Editing an antibody Fv against a bacterial methyltransferase

The target is a bacterial methylated-DNA--[protein]-cysteine S-methyltransferase.

Target sequence: MNFKEKVIKIVKAIPKGKVLSYGQVASLAGFPRGARHVGGVLMTESEKFKLPWHRVINAQGGLSTYRLGFASLQKRKLQKEGLKFNQKEKIKLKEYTWEPSASFLTKIGFSDEEALKELERQNT

Starting heavy chain (HC) and light chain (LC), each numbered sequentially: VH: QVQLQQSGAELVKPGASVKISCKASGVTSDDEYINWVKQRPGKGLEWIGQIYVDDGDTNYNGKFKGKATLTADKSSSTAYMQLSSLSSEDSAVYFCARAQYWAVIVRFAYWGQGTSVTVSS VL: DIQMTQTTSSLSASLGDRVTISCRASQDIENFLNWYQQKPDGTVKLLIYYTSRLQSGVPSRFSGSGSGTDYSLTISNLEQEDIATYFCQQTLGSVATFGGGTKLEIK

The two are predicted to dock like this:
Amino acid sequence: MNFKEKVIKIVKAIPKGKVLSYGQVASLAGFPRGARHVGGVLMTESEKFKLPWHRVINAQGGLSTYRLGFASLQKRKLQKEGLKFNQKEKIKLKEYTWEPSASFLTKIGFSDEEALKELERQNT
Amino acid sequence: QVQLQQSGAELVKPGASVKISCKASGVTSDDEYINWVKQRPGKGLEWIGQIYVDDGDTNYNGKFKGKATLTADKSSSTAYMQLSSLSSEDSAVYFCARAQYWAVIVRFAYWGQGTSVTVSS
Amino acid sequence: DIQMTQTTSSLSASLGDRVTISCRASQDIENFLNWYQQKPDGTVKLLIYYTSRLQSGVPSRFSGSGSGTDYSLTISNLEQEDIATYFCQQTLGSVATFGGGTKLEIK
Repeated sequence: MNFKEKVIKIVKAIPKGKVLSYGQVASLAGFPRGARHVGGVLMTESEKFKLPWHRVINAQGGLSTYRLGFASLQKRKLQKEGLKFNQKEKIKLKEYTWEPSASFLTKIGFSDEEALKELERQNT
Repeated sequence: QVQLQQSGAELVKPGASVKISCKASGVTSDDEYINWVKQRPGKGLEWIGQIYVDDGDTNYNGKFKGKATLTADKSSSTAYMQLSSLSSEDSAVYFCARAQYWAVIVRFAYWGQGTSVTVSS
Repeated sequence: DIQMTQTTSSLSASLGDRVTISCRASQDIENFLNWYQQKPDGTVKLLIYYTSRLQSGVPSRFSGSGSGTDYSLTISNLEQEDIATYFCQQTLGSVATFGGGTKLEIK
């Protein structure tokens, strides 16, 4: 799988009520510095693959801006899934970040050693 | 599938208020913004604002703050726009339109038939 | 607010022609550009979104192109039902703005 295919698979798998940051998706897809590229993949592939794009947020636990109503809409979609925002329009990432299983990690190309390192990171 | 039905034409006096409705049917998921657009004869289209029917959250074009008030009734899937202190410049056709978002890409995918408002002395 | 300009207010063309309608933004709008058709009876429908993506149910003779500040809608093999006014719209900003429209007539 190439980077785009991994991003699609990762984002499609984010459960209702959970999120990942753009950087977290990029890291899981094998390109840790590729957060901007994740945004590009969401723009080109979300409609075709019916991706839950609202579950991808910025690294501060906040929403994207710049677009007609986008930040407000993303917030509403996440609130319906049970996420709670503080007065600064941010969520607690520790509470809502999705932690993929070892099984999922191997499906997207992690070796057993890489999957163990990711599971250890999730527990810290 | 998705259809937006607007209320009928309005003939009103200067200084009065009018409230027009936009009822959505055929929607299968939660929810996109309902947008309101003004079209005067011989003029282009102007975006007034948008409302999220589920909780009433609004964003306005600053040009229309104080002129337009957007409200909604979730139980009937109906959005409303009230226009206040009417003048001849408010005579126009008003459309509602349902946005559709995929990530940051947005379009007004479905439009109501339009509601004519005529302000006469 | 981002200003959208359609300098051509009306066009005449013959059936079967290729027609191009232009739209210019006051700043780079990063391809966040949509096209709408308004028929003579006043009904409005979406044709193209994000510069070049065809809305479902729209004939493939409609296409869009452009980047930065300059965008266009092309209608190939013009048909009678294409008599309409065409509006561009940017969605980059927090206030959506529309071009002034280009009325298309058949000779």

The structures and binding effects described here, however plausible, are computed predictions, not measurements.

Round 1. The edits are HC valine 104 to glutamine and LC phenylalanine 32 to glutamine. Both old residues touch the target's Met43 and Arg67, and HC Val104 also meets Phe70 (residues without a chain label are the target's). The design is predicted to bind more tightly, and both edits are kept. HC Gln104 retains its contacts and hydrogen-bonds to Arg67, while LC Gln32 only grazes the target. Arg67 may prefer a polar partner.

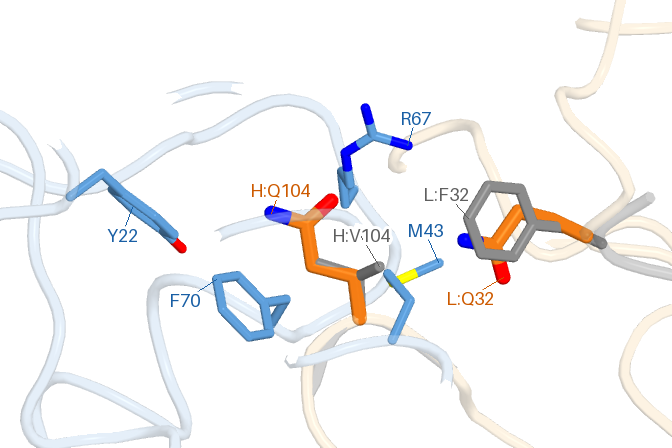
HC valine 104 and LC phenylalanine 32 to glutamine near Met43, Arg67 and Phe70, with old side chains gray, new ones orange and target residues blue. Each close-up shows one of several predicted models, with close polar atoms joined by dashes; the text goes by what most predictions agree on, which may be fewer bonds.

Round 2. The edits, both in CDR-H3, are HC tyrosine 101 to serine and HC tryptophan 102 to glycine. The tyrosine touches Trp53, Gly69, Phe70 and Leu73 and hydrogen-bonds to the Leu68 backbone; the tryptophan lies against Ser46, Glu47, Lys50 and Trp53. This variant is predicted to bind much more weakly. The small replacements scarcely reach the target and the binder shifts, suggesting that one or both rings anchor it.

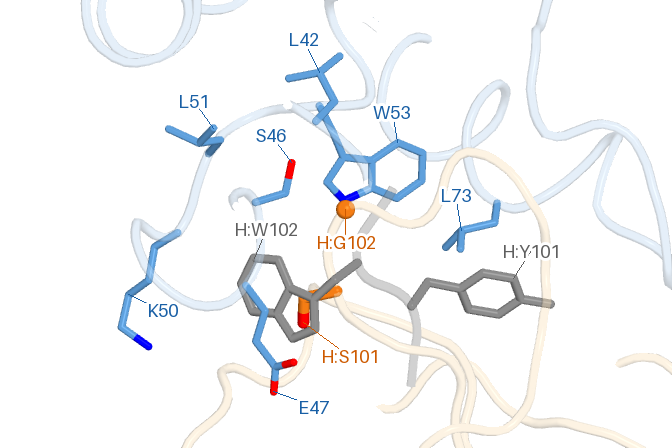
HC tyrosine 101 to serine and tryptophan 102 to glycine, near Glu47, Trp53 and Leu73.

Round 3. HC arginine 107, which forms a salt bridge with Glu47, and LC leucine 92, which touches Tyr66, both change to tryptophan. The result is predicted to bind more weakly than the best design so far. LC Trp92 contacts Arg67 and bonds to it through the backbone, while HC Trp107 merely rests against Glu47. The added contact probably cannot repay the lost charge pair.

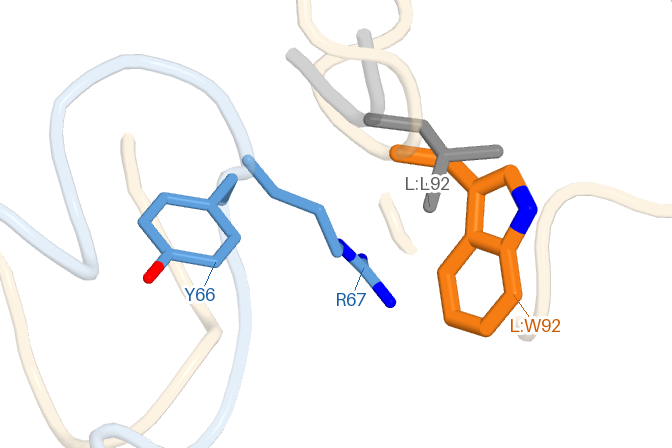
LC leucine 92 to tryptophan, beside Tyr66 and Arg67.

Round 4. The edits are HC tyrosine 52 to glycine, at a CDR-H2 position touching Leu73 and Arg76, and HC arginine 107 to lysine, opposite Glu47. The design is predicted to bind more weakly. Lysine preserves the salt bridge, whereas glycine hardly meets Arg76, and HC Asp57 loses its pairing with that arginine. The missing ring is the likelier cause.

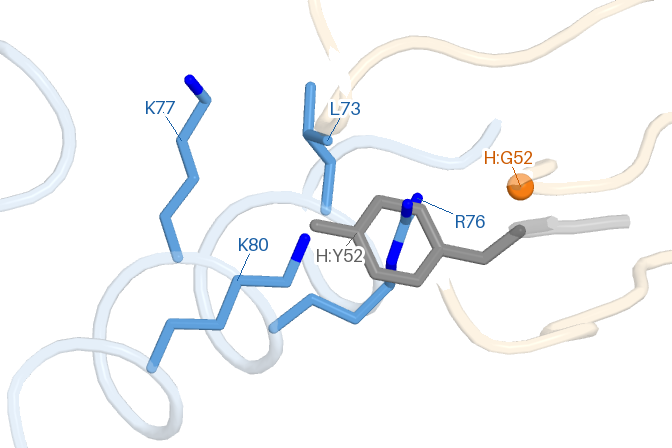
HC tyrosine 52 to glycine, near Leu73 and Arg76.

Round 5. HC glutamine 100, which has no steady contact, changes to lysine, and HC tryptophan 102, lying against Ser46, Glu47, Lys50 and Trp53, to glutamine. Together they give a design expected to bind much more weakly. The lysine pairs with Glu47, and the glutamine touches Glu47 and hydrogen-bonds to the Met43 backbone. These polar gains seem a poor substitute for the broad indole ring.

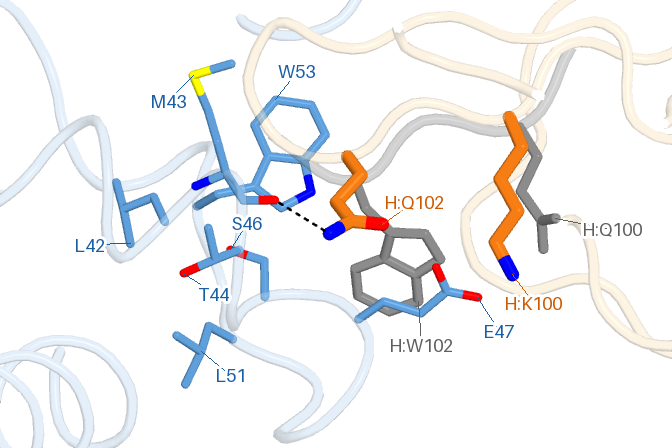
HC glutamine 100 to lysine and tryptophan 102 to glutamine, near Met43, Glu47 and Trp53.

Round 6. The edits are HC aspartate 31 to threonine, in CDR-H1, and HC aspartate 57 to glycine, in CDR-H2. The first aspartate pairs with Lys77 and Lys80, the second with Arg76. Predicted binding is about unchanged, and the edits are not kept. Those salt bridges vanish, but HC Tyr33 gains hydrogen bonds to Arg76 and the Gly69 backbone, which may compensate.

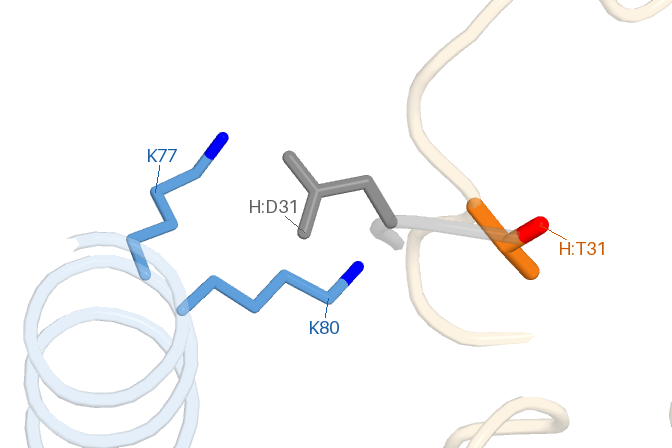
HC aspartate 31 to threonine, near Lys77 and Lys80.

Round 7. HC glutamine 104 changes to lysine and HC isoleucine 105 to valine. Both old residues touch Met43, and the glutamine also meets Phe70 and hydrogen-bonds to Arg67. The variant is predicted to bind far more weakly. Lysine puts a positive charge beside Arg67, and the shorter valine only brushes Met43. Repulsion and looser packing probably both contribute.

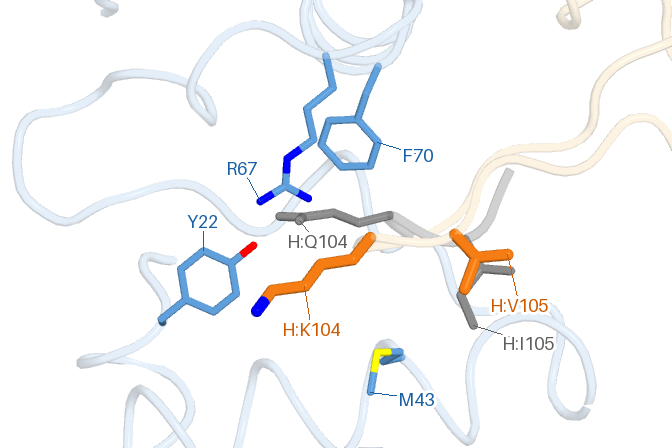
HC glutamine 104 to lysine and isoleucine 105 to valine, near Met43, Arg67 and Phe70.

Round 8. The edits are HC aspartate 31 to threonine, at the partner of Lys77 and Lys80, and HC phenylalanine 108 to tyrosine, at a ring touching Leu68. This pair is predicted to bind more weakly. Neither new residue holds a steady contact, and HC Trp47 also loses Leu68. Since the threonine was tolerated in round 6, suspicion falls on the added hydroxyl disturbing the nonpolar surroundings of Leu68.

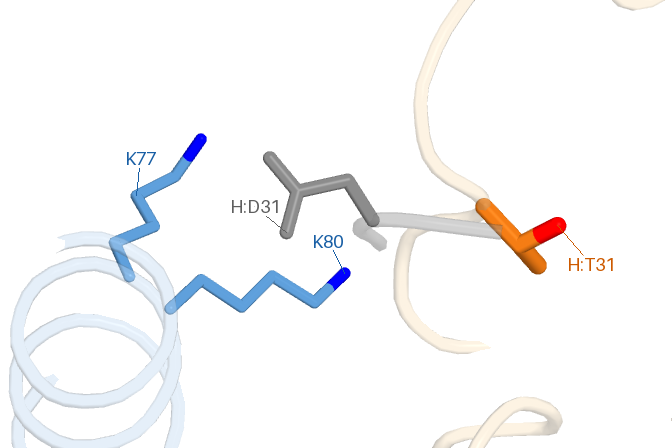
HC aspartate 31 to threonine, with Lys77 and Lys80.

Round 9. HC aspartate 57, paired with Arg76, changes to glutamate, and LC arginine 53, which hydrogen-bonds from CDR-L2 to the Met43 backbone, to glutamine. The design is predicted to bind more tightly and becomes the best design so far, carrying both edits forward. The longer HC Glu57 keeps the salt bridge and reaches Ser72, while LC Gln53 makes no lasting contact. HC Gln50 now engages Leu68, and HC Gln104 gains Thr65 as its side chain releases Arg67. The glutamate's reach may help, although neither edit is tested alone.

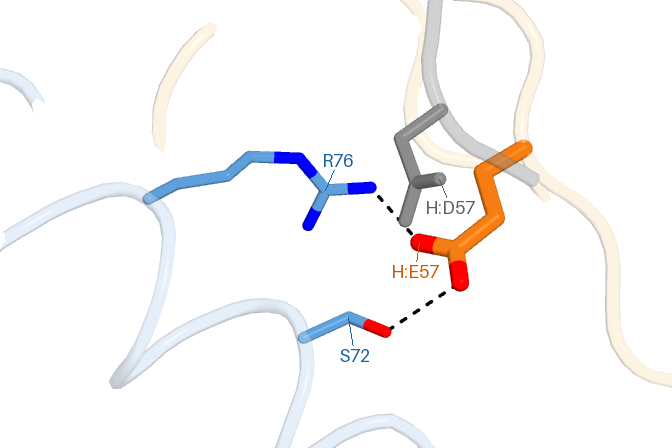
HC aspartate 57 to glutamate, beside Ser72 and Arg76.

Round 10. The edits are HC tyrosine 52 to phenylalanine, against Arg76, and HC tryptophan 102 to glutamine, against Ser46, Glu47, Lys50 and Trp53. The design is predicted to bind much more weakly. Phenylalanine keeps Arg76 and adds Leu73, but HC Gln50 loses Leu68. The glutamine meets Met43 and Glu47 while leaving Trp53 uncovered, which again suggests a need for the large ring.

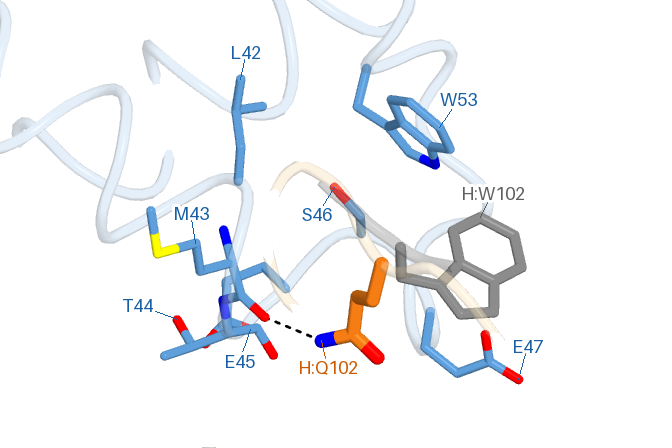
HC tryptophan 102 to glutamine, near Met43, Glu47 and Trp53.

Round 11. HC alanine 103, nestled against Leu42, Met43 and Trp53, changes to glycine. LC glycine 93, in CDR-L3 and just brushing Arg67 and Leu68, changes to aspartate. The variant is expected to bind more weakly. LC Asp93 forms a backbone hydrogen bond with Leu68, but HC Gly103 makes only glancing contacts. Removing the methyl group probably leaves a small hydrophobic gap.

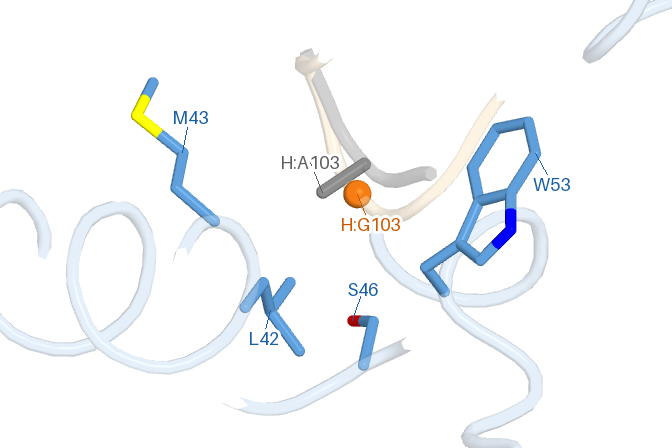
HC alanine 103 to glycine, near Leu42, Met43 and Trp53.

Round 12. The edits are HC tyrosine 52 to phenylalanine and LC glutamine 32 to phenylalanine. The tyrosine rests on Arg76, and the glutamine now hydrogen-bonds to Arg67. The result is predicted to bind far more weakly than the best design so far. The new HC ring touches Leu73 and Arg76, and the LC ring Met43 and Arg67. Hydrogen bonds from LC Gln32, HC Gln50 and the HC Gln104 backbone disappear, so the polar network around Arg67 and Leu68 may matter more than added packing.

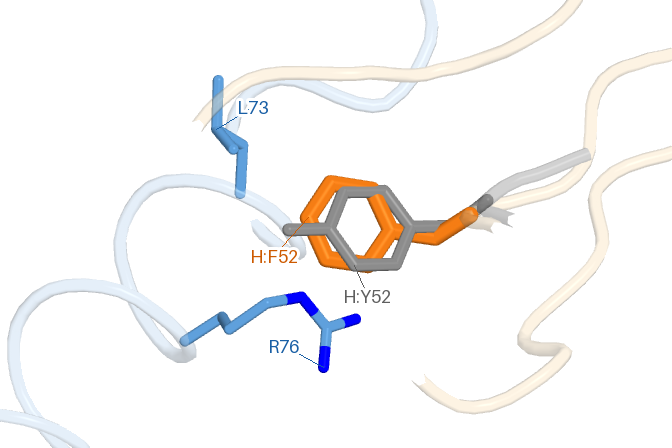
HC tyrosine 52 to phenylalanine, beside Leu73 and Arg76.

Round 13. HC tryptophan 102 changes to glutamine and HC alanine 103 to glycine. Both old residues touch Trp53, the tryptophan also covering Ser46, Glu47 and Lys50, and the alanine Leu42 and Met43. This design is predicted to bind much more weakly. The glutamine retains only Glu47 and the glycine skims the surface, so the loop appears to lose its hydrophobic hold around Trp53.

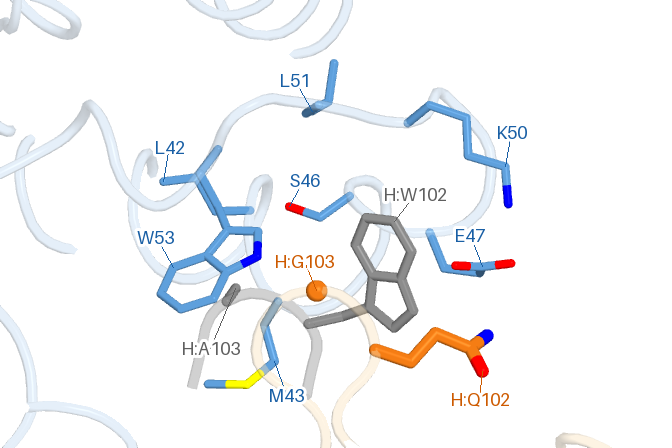
HC tryptophan 102 to glutamine and alanine 103 to glycine, near Leu42, Glu47 and Trp53.

Round 14. The edits are HC tyrosine 52 to arginine, facing Arg76, and HC tyrosine 101 to phenylalanine, where the old residue touches Phe70 and Leu73 and hydrogen-bonds to the Leu68 backbone. The variant is predicted to bind far more weakly. Phenylalanine keeps the packing but lacks the hydrogen bond. The arginine brings like charges together, and HC Glu57 loses its bridge to Arg76. Either edit could account for the decline.

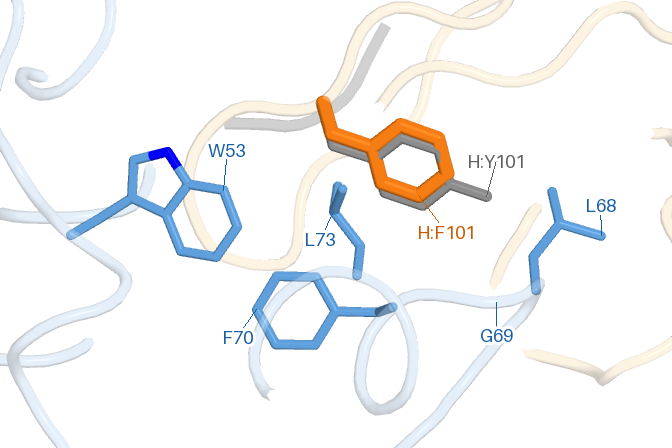
HC tyrosine 101 to phenylalanine, near Leu68, Phe70 and Leu73.

Round 15. HC tyrosine 52, against Arg76, changes to tryptophan, and HC glutamine 104 to serine. The glutamine touches Met43 and Thr65 and hydrogen-bonds to Tyr22 and, through the backbone, to Arg67. The design is predicted to bind much more weakly. Tryptophan contacts Leu73 and Arg76, but serine seems too short to replace glutamine, only grazing Met43 and Phe70. HC Gln50 also loses its bonds to the Leu68 and Gly69 backbone.

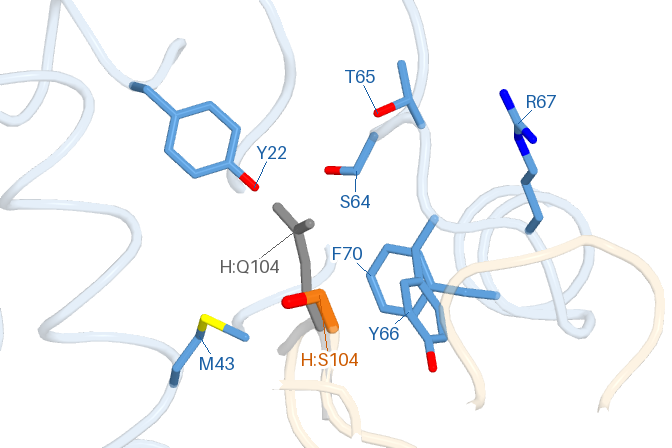
HC glutamine 104 to serine, near Tyr22, Met43, Thr65 and Arg67.

The best design overall comes from round 9 and carries HC Glu57, HC Gln104, LC Gln32 and LC Gln53. It is predicted to bind more tightly than the start, with moderate confidence in the modelled interface.

Final sequences: VH: QVQLQQSGAELVKPGASVKISCKASGVTSDDEYINWVKQRPGKGLEWIGQIYVDDGETNYNGKFKGKATLTADKSSSTAYMQLSSLSSEDSAVYFCARAQYWAQIVRFAYWGQGTSVTVSS VL: DIQMTQTTSSLSASLGDRVTISCRASQDIENQLNWYQQKPDGTVKLLIYYTSQLQSGVPSRFSGSGSGTDYSLTISNLEQEDIATYFCQQTLGSVATFGGGTKLEIK

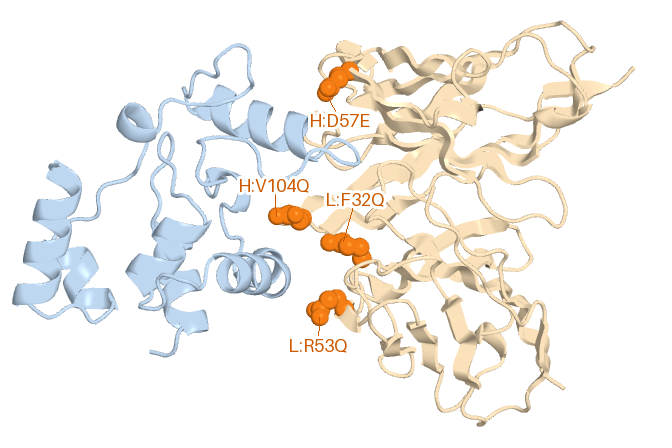
The final complex, with the target pale blue, the binder pale orange and side chains that differ from the start as orange spheres.

Because every round pairs edits, preferences at single positions remain inferences. The predictions favor a CDR-H3 that covers the target's helical surface: HC Tyr101 against Phe70 and Leu73, with its hydroxyl available to the Leu68 backbone, a large aromatic at HC 102 beside Trp53, and alanine at HC 103 against Leu42 and Met43. Around Arg67 they favor neutral hydrogen-bonding side chains, glutamine at HC 104 and LC 32, and around Leu68 they favor keeping HC Gln50 engaged and HC 108 nonpolar. Glu47 suits a positive partner at HC 107, while Arg76 suits glutamate at HC 57 with tyrosine at HC 52.

The changes the predictions disfavor are shrinking the CDR-H3 contact residues, replacing HC Tyr52, placing positive charge beside Arg67 or Arg76, and trading established hydrogen bonds or the Glu47 salt bridge for extra aromatic bulk.